The target is a DUF3515 family protein from Nocardioides.

Target sequence: MLSGLVSTLVAGCSAEPVTVTSAEDLTAEDRETCRALIADVPDTLGERERRDIEPPDALGAAWGDPAIVMTCGGEAPTLSPTAVCEEANGVGYFVDDASLRDESADVTLVTVGYDPIITVVVPAEQRPEGVAAATAGLAAAVEEHTELIRGCL

Starting binder sequence: SEGEFRALRAEGERLLRPINVSEFREFKPRFEETLARHGSEMTEEQLIELERIVNLLELRVIFFGANR

Co-folded model of the target and the binder:
């Protein structure tokens, strides 16, 4: 009876879910918007395949290894005097100063002037191609499901 | 230091055209060296302006440099 099960049912060798932490204080409306957006994001970013996430109901998505992680919702960042915004594929993003100057740092992209806010974290190992893949792959879902209040200045 | 500020600003602003990654990579160490040597002679406003220009160039490399 007992000798026969060596395989684990959940954990594949390299298929562990990506941990995603997302905002918990969203209105019901924003949460539903986020779910619709997440349902519309692509199965790949560039050549990076979408991965399972943990918890599975987190408001986010993940691609590749190391994972590019998108989350929906959250608070707008406080901008420094040297903060800049640039549009990629029609969507404006803020990127913090530290990651702009340090190629070994992860890049955090935060949509500027959108509601709900979309945040994308690109691991340093995926730079810069992973950033371009994310901005290209996510633009349609962001524009369709979030409301632009104000663009880049 | 006023001359150094204006020289850095002019070159940085020129590079904000469609980004050329090689040109920016050559500019960046000169920018950093000039700031290290002369930055204490510049006003806060001048430093913020230069920093914003370089931040825009860095961001364009991140967004568009992979396509080149």
């Amino acid at each position: 009876m007992l000798s026969g099960l060596v395989s684990t049912l959940v954990a594949g060798c390299s298929a562990e879910p990506v941990t995603v932490t997302s905002a918990e204080d969203l209105t019901a409306e924003d949460r539903e918007t986020c779910r619709a957006l997440i349902a519309d994001v692509p199965d790949t970013l560039g050549e990076r395949e979408r991965r399972d996430i943990e918890p599975p109901d987190a408001l986010g998505a993940a691609w590749g290894d190391p994972a590019i992680v998108m989350t929906c919702g959250g608070e707008a960042p406080t901008l420094s005097p040297t903060a800049v915004c640039e549009e990629a594929n029609g969507v404006g993003y803020f990127v913090d100063d530290a990651s702009l100057r340090d190629e070994s740092a992860d890049v955090t992209l935060v949509t500027v002037g959108y509601d709900p806010i979309i945040t994308v974290v690109v691991p340093a190992e995926q730079r810069p191609e992973g950033v371009a893949a994310a901005t290209a792959g996510l633009a349609a879902a962001v524009e369709e499901h979030t409301e632009l209040i104000r663009g880049c200045l | 230091s006023e001359g150094e500020f204006r020289a850095l600003r002019a070159e940085g602003e020129r590079l904000l055209r469609p980004i050329n990654v090689s040109e920016f990579r050559e500019f960046k160490p000169r920018f950093e060296e000039t700031l290290a040597r002369h930055g204490s002679e510049m006003t806060e406003e001048q430093l913020i302006e230069l920093e914003r220009i370089v931040n825009l160039l860095e961001l364009r490399v991140i967004f568009f440099g992979a396509n080149r």

All structures and effects on binding described here are computed predictions, not laboratory measurements.

## Design 1: positions 58 and 59

The binder's third helix receives tryptophan in place of Glu58 and asparagine in place of Leu59. Glu58 rests against target Leu100, while Leu59 covers target Val84, Cys85, Glu86, Val95 and Leu100.

Predicted affinity is about the same, so the starting design remains the incumbent, the best so far. Trp58 spans target Leu100, Arg101 and Glu103, but Asn59 keeps only Glu86. The broad indole ring may make up for the packing lost with leucine.

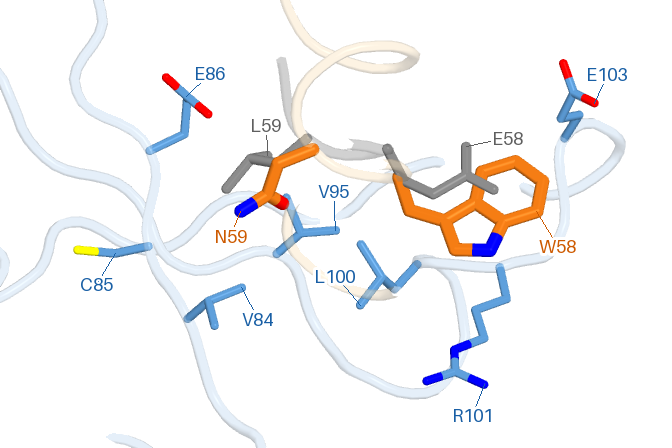
Trp58 and Asn59 near target Val84, Glu86 and Leu100, with old side chains gray, new ones orange and target residues blue. Here and below, any dashes link polar atoms that lie close in one sampled model; the description keeps to bonds found in a majority of the models.

## Design 2: positions 22 and 67

This design has aspartate in place of Ser22, in the second helix, and glutamine in place of Asn67, in the terminal loop. Neither original residue touches the target consistently.

The modelled interface is essentially unchanged, and the incumbent stays. The new side chains also lack a steady partner, which probably explains the indifference.

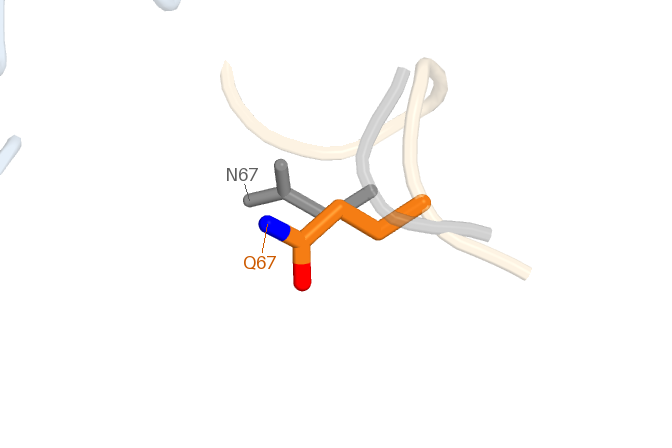
Glutamine in place of binder Asn67, with no target residue close enough to draw.

## Design 3: positions 56 and 64

Arginine goes in place of both Leu56 and Phe64. Leu56, on the third helix, lies against target Val84; Phe64, in the terminal loop, only grazes target Glu86 and Glu87.

The pair is expected to enhance affinity and is carried forward. Arg56 keeps the Val84 contact, hydrogen-bonds to the backbone of target Cys85 and forms a salt bridge with Glu86. Arg64 finds no lasting partner. Arginine can pack with its stem while its charged tip reaches an acid, so position 56 is the likelier contributor, though it is not tested alone.

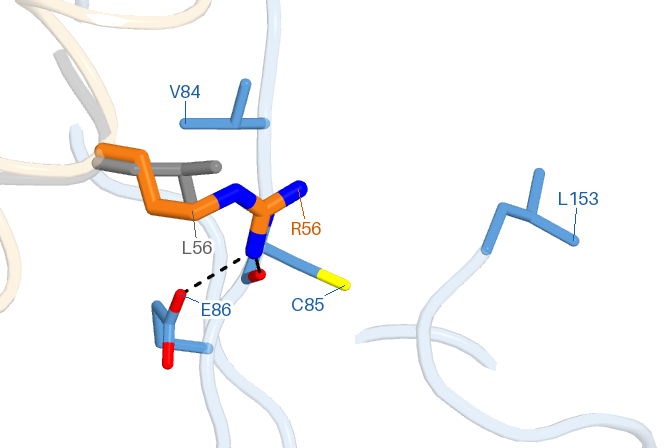
Arginine in place of Leu56, beside target Val84, Cys85 and Glu86.

## Design 4: positions 25, 32, 56 and 63

The mutations are glutamine in place of both Arg25 and Arg56, glycine in place of Glu32, and tryptophan in place of Phe63. On the second helix, Arg25 pairs with target Glu103 and Glu32 has no target partner. Arg56 holds the contacts just described. Phe63, on the third helix, occupies a largely nonpolar patch formed by target Glu86, Ala88, Tyr93, Leu109, Val131 and Thr135.

This design underperforms in silico and is dropped. Both arginine salt bridges disappear, although Gln56 hydrogen-bonds to target Glu86. Trp63 stays in the patch and bonds to the backbone of target Glu87. Lost charge pairing, extra bulk or a helix loosened by glycine could each contribute.

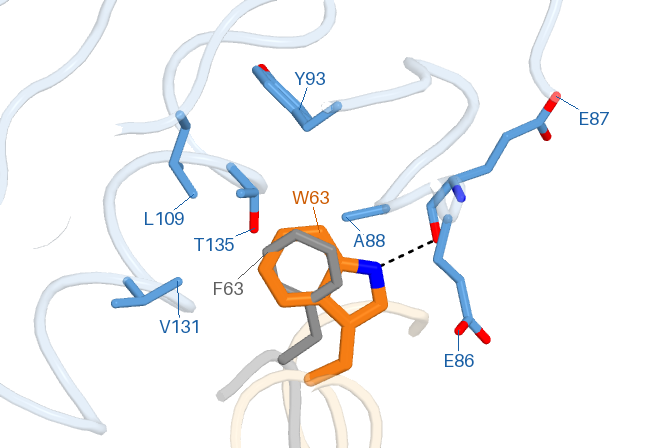
Tryptophan in place of Phe63, among target Glu87, Tyr93, Leu109 and Val131.

## Design 5: positions 62, 63, 64 and 66

Here the binder has methionine in place of Ile62, serine in place of both Phe63 and Ala66, and glutamate in place of Arg64. Ile62, on the third helix, contacts target Leu100 and Val131, next to the patch under Phe63. In the loop, Ala66 brushes target Ala132 and Arg64 has no regular contact.

The modelled interface deteriorates sharply, and the incumbent stands. No reliable bound arrangement emerges. Small, polar serine probably cannot replace the packing of Phe63, but the other mutations may share the blame.

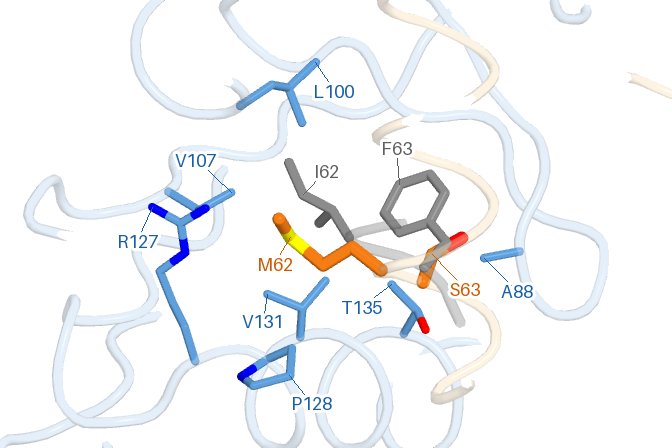
Binder Ser63 and Met62 with target Ala88, Leu100, Val131 and Thr135.

## Design 6: positions 25, 51, 63 and 64

Next come aspartate in place of Arg25, arginine in place of Glu51, methionine in place of Phe63 and alanine in place of Arg64. Glu51, on the third helix, touches target Thr82 and pairs with Arg101. Binder Arg25 pairs with target Glu103, Phe63 fills its patch, and Arg64 is unengaged.

In silico the design is roughly level with the incumbent, which is retained. Both salt bridges vanish, suggesting that neither is essential. Arg51 still touches target Thr82, and Ala64 grazes target Ala132. Met63 keeps target Glu86, Ala88 and Tyr93, so a flexible hydrophobic side chain seems tolerable here.

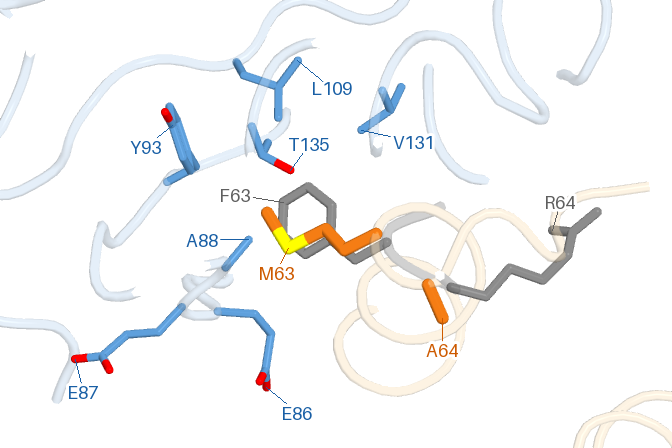
Binder Met63 and Ala64 with target Glu86, Ala88 and Tyr93.

## Design 7: positions 28 and 55

Phenylalanine appears in place of Lys28, and aspartate in place of Asn55. Lys28, on the second helix, has no stable target contact. Asn55, on the third, lies against target Leu100 and hydrogen-bonds to Arg101 and the Thr82 backbone.

These mutations are expected to reduce affinity greatly and are discarded. The binder can no longer be placed with confidence. Asparagine's amide both donates and accepts hydrogen bonds, whereas aspartate's carboxylate only accepts, so a broken backbone bond is a plausible cause. An effect of Phe28 cannot be excluded.

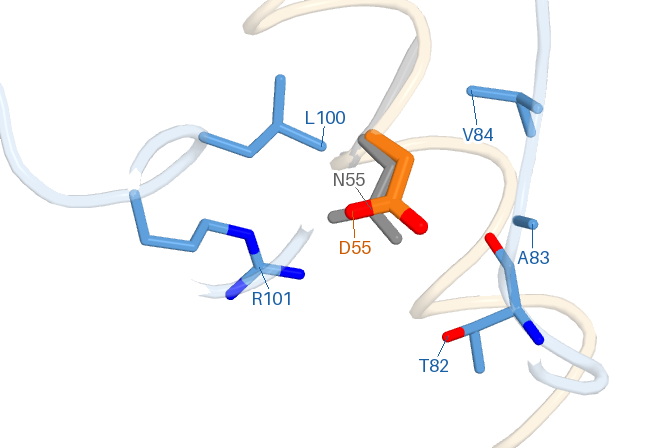
Aspartate in place of Asn55, overlaid on the earlier pose near target Thr82, Leu100 and Arg101.

## Design 8: positions 62, 64 and 67

This design carries alanine in place of Ile62, tyrosine in place of Arg64 and tryptophan in place of Asn67. Of the originals, only Ile62 steadily engages the target, at Leu100 and Val131.

It underperforms badly in silico, leaving the incumbent in place. Its position on the target is uncertain. Alanine is probably too short to reach the two hydrophobic partners, and the new aromatic rings may also disturb the loop.

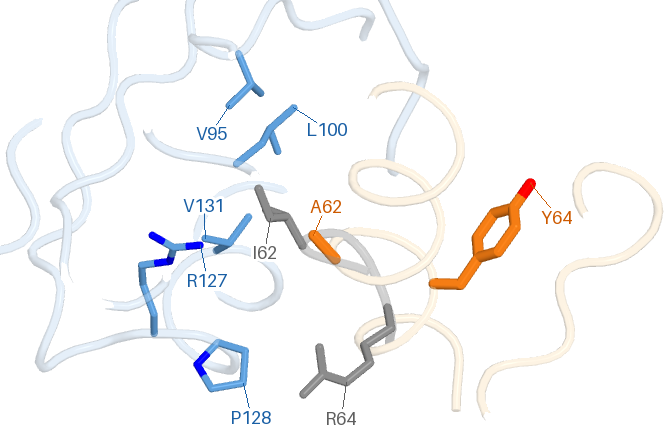
Binder Ala62 and Tyr64 with target Leu100, Pro128 and Val131.

## Design 9: positions 3, 18, 58 and 59

Tryptophan in place of Glu58 and asparagine in place of Leu59 return, joined by glutamate in place of Gly3 and asparagine in place of Pro18. Glu58 contacts target Leu100 and Arg101, and Leu59 covers the same surface as at the start. Gly3, in the first helix, and Pro18, in the following loop, make no steady contact.

The modelled interface improves, and all four mutations enter the incumbent. Trp58 again spans target Leu100, Arg101 and Glu103, and Asn59 touches only Glu86. Binder Ile62 and Phe63 pick up target Val95, while Arg56 loses its salt bridge.

The contacts do not explain why this differs from Design 1. The mutations at 3 and 18 may influence the fold, or the arginines inherited from Design 3 may matter.

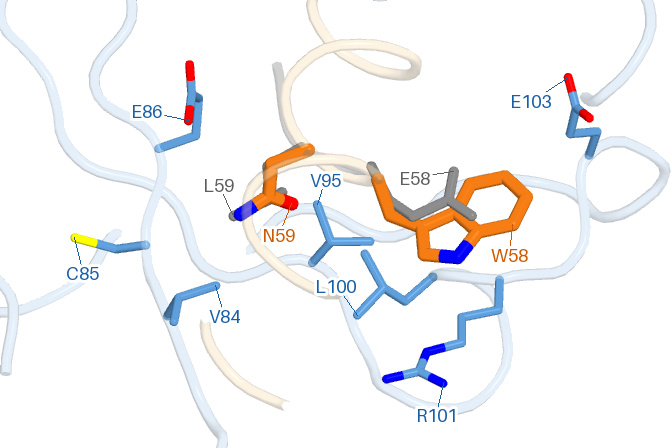
Binder Trp58 and Asn59 with target Glu86, Val95, Leu100, Arg101 and Glu103.

## Design 10: positions 51, 52 and 62

The third helix takes glutamine in place of Glu51, glutamate in place of Arg52 and tryptophan in place of Ile62. Glu51 pairs with target Arg101. Arg52 hydrogen-bonds to the target backbone at Pro81 and Ala83 and lies along Thr82 and Val84. Ile62 nestles among target Val95, Leu100 and Val131.

Predicted affinity falls steeply, and nothing is kept. No trustworthy complex is available to inspect. Glutamate cannot donate arginine's hydrogen bonds, and tryptophan may be too bulky at 62. Position 51 is less suspect, given its tolerance in Design 6.

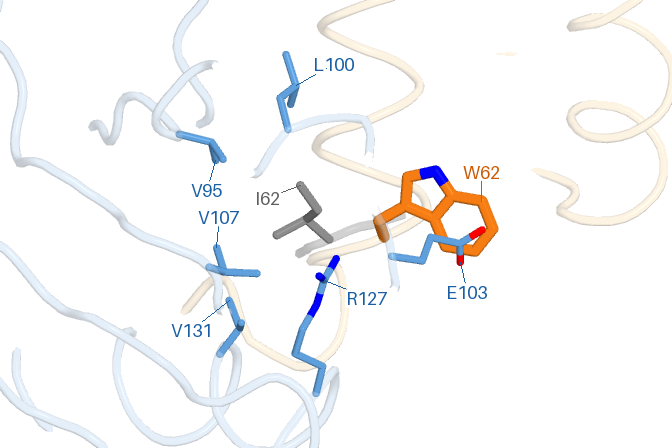
Tryptophan in place of Ile62, overlaid on the earlier pose among target Val95, Leu100 and Val131.

## Design 11: positions 52, 56 and 66

The mutations are serine in place of Arg52, glutamate in place of Arg56 and leucine in place of Ala66. Arg52 grips the target backbone, Arg56 leans on target Val84, and Ala66 sits against target Ala132.

The combination is expected to reduce affinity severely and is set aside. The binding geometry becomes uncertain. Serine probably lacks the reach of Arg52, and Glu56 may be repelled by target Glu86.

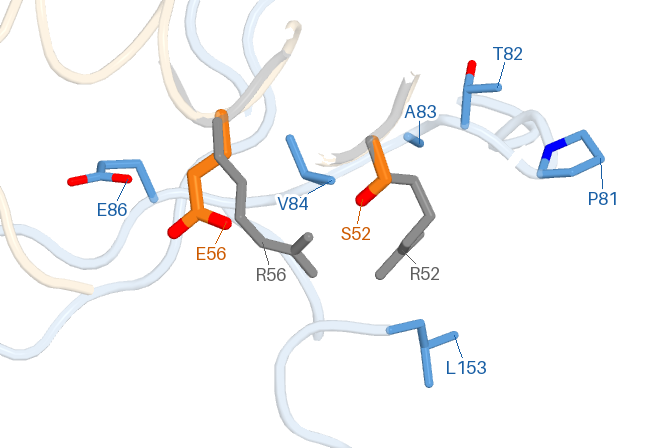
Binder Ser52 and Glu56, overlaid on the earlier pose near target Pro81, Ala83, Val84 and Glu86.

## Design 12: positions 52, 63 and 64

Now there is alanine in place of Arg52, aspartate in place of Phe63 and histidine in place of Arg64. Arg52 bonds to target Pro81 and Ala83, Phe63 fills its patch, and Arg64 in this incumbent touches target Pro128.

The modelled interface deteriorates drastically, so the incumbent holds. No convincing placement is found. Two anchors are probably lost together: alanine cannot make arginine's hydrogen bonds, and aspartate's charge is costly to bury.

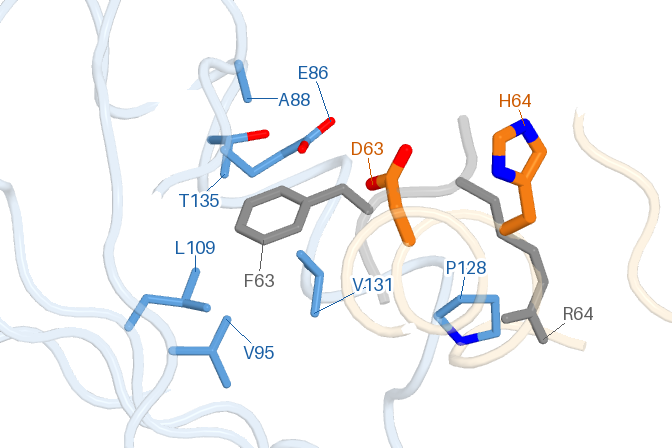
Binder Asp63 and His64, overlaid on the earlier pose near target Leu109, Pro128 and Val131.

## Design 13: positions 25, 51, 55 and 66

This design puts glutamate in place of Arg25, proline in place of Glu51, lysine in place of Asn55 and serine in place of Ala66. Arg25 and Glu51 pair with target Glu103 and Arg101, respectively. Asn55 bonds to target Thr82 and Arg101, and Ala66 meets target Ala132.

It underperforms by a wide margin in silico and is not retained. With no dependable structure, causes are conjectural: proline may distort the helix, while Lys55 and Glu25 would each face a like charge on the target.

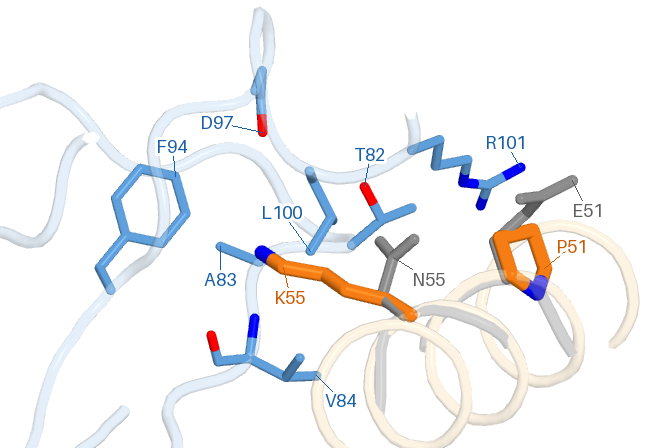
Binder Lys55 and Pro51, overlaid on the earlier pose near target Thr82, Asp97 and Arg101.

## Design 14: positions 55, 56 and 64

The binder receives glutamate in place of Asn55, glutamine in place of Arg56 and lysine in place of Arg64. Asn55 links target Thr82 and Arg101, while Arg56 and Arg64 touch target Val84 and Pro128, respectively.

A large reduction in affinity is expected, and the incumbent continues. The binder has no well-defined position. Glutamate is longer than asparagine and lacks its donor group. Alongside Designs 7 and 13, this suggests that position 55 suits a compact, neutral amide, though no design isolates it.

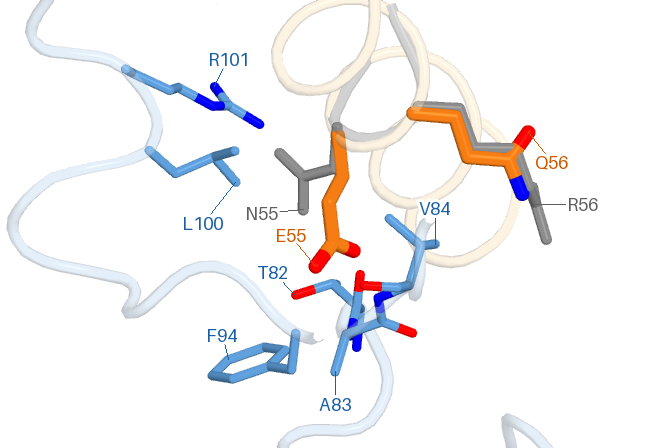
Binder Glu55 and Gln56, overlaid on the earlier pose near target Thr82, Val84 and Arg101.

## Design 15: positions 28, 51, 59 and 63

Here are arginine in place of Lys28, glutamine in place of Glu51, aspartate in place of Asn59 and histidine in place of Phe63. Lys28 skims target Glu103, Glu51 pairs with target Arg101, Asn59 touches target Glu86, and Phe63 sits in its patch.

The modelled interface deteriorates greatly, and the mutations are dropped. New contacts cannot be read reliably. Asp59 may repel target Glu86, and histidine, although aromatic, may be too polar for a site that tolerates methionine.

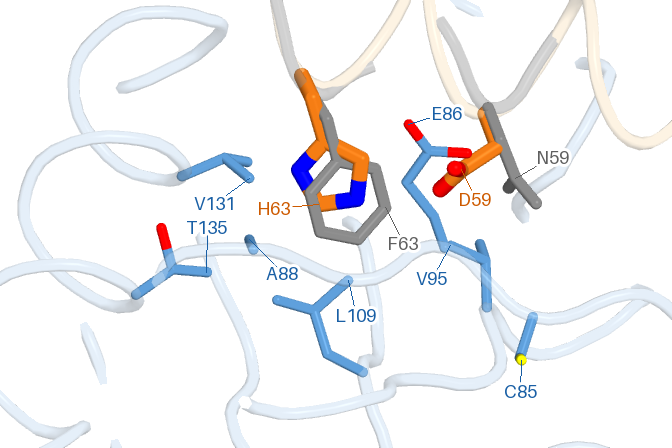
Binder His63 and Asp59, overlaid on the earlier pose near target Glu86, Val95 and Leu109.

## Design 16: positions 10, 19 and 67

The mutations are arginine in place of Ala10, phenylalanine in place of Ile19 and glutamine in place of Asn67. Ala10, in the first helix, and Ile19, in the following loop, have no steady target partners. Asn67 lightly contacts target Glu87 and Ala88.

This design outperforms the incumbent in silico and replaces it. Gln67 forms a backbone-to-backbone hydrogen bond with target Asn89. That bond does not use the side chain, and the same mutation shows no benefit in Design 2, so a shifted loop or indirect effects of Arg10 and Phe19 may be responsible.

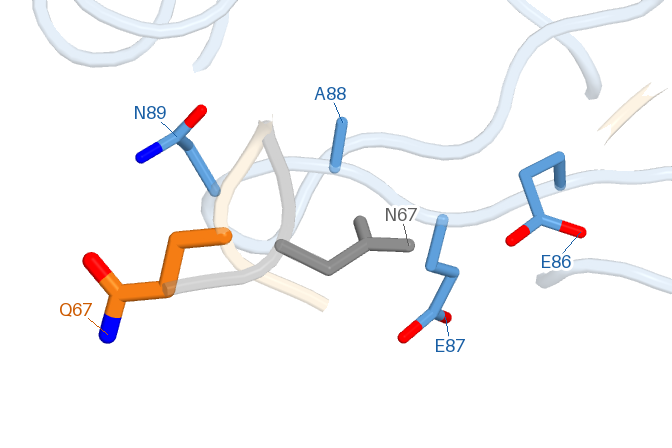
Glutamine in place of Asn67, beside target Glu87, Ala88 and Asn89.

## What the predictions favor

Design 16 is the best overall, with predicted affinity far above that of the start. It combines the mutations of Designs 3, 9 and 16.

Final binder sequence: SEEEFRALRREGERLLRNFNVSEFREFKPRFEETLARHGSEMTEEQLIELERIVNRLWNRVIFRGAQR

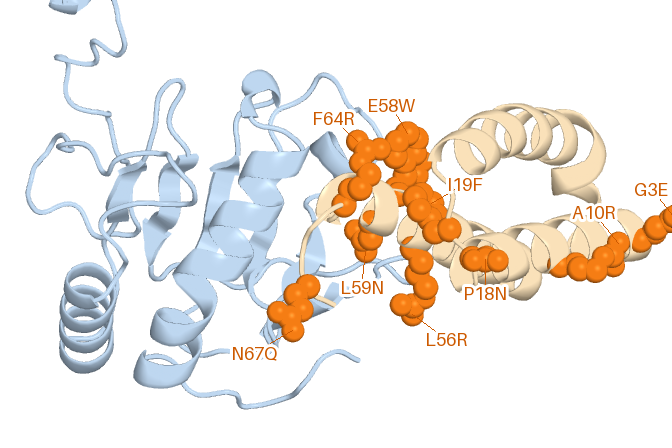
The final complex, with the target pale blue, the binder pale orange and side chains that differ from the start as orange spheres.

The predictions favor an interface carried by the binder's third helix. Its polar anchors are a long hydrogen-bond donor, Arg52, and a small amide, Asn55, which hold the target backbone from Pro81 to Ala83, with binder Ile48 packed alongside. Its hydrophobic anchors are medium-sized Ile62 and larger Phe63, which between them cover target Tyr93, Val95, Leu100, Leu109 and Val131.

Around these, the best model uses Arg56 against target Val84, a broad ring at 58 together with neutral Asn59, and a terminal loop in which Gln67 bonds to target Asn89 and Arg68 pairs with target Glu86. The salt bridges from binder Arg25 and Glu51 appear dispensable.

The predictions disfavor designs that remove Arg52, put a charge at 55, greatly shrink or enlarge 62, make 63 polar, or bring acids at 56 or 59 near target Glu86. Every design changes several residues at once, so each of these preferences is an inference.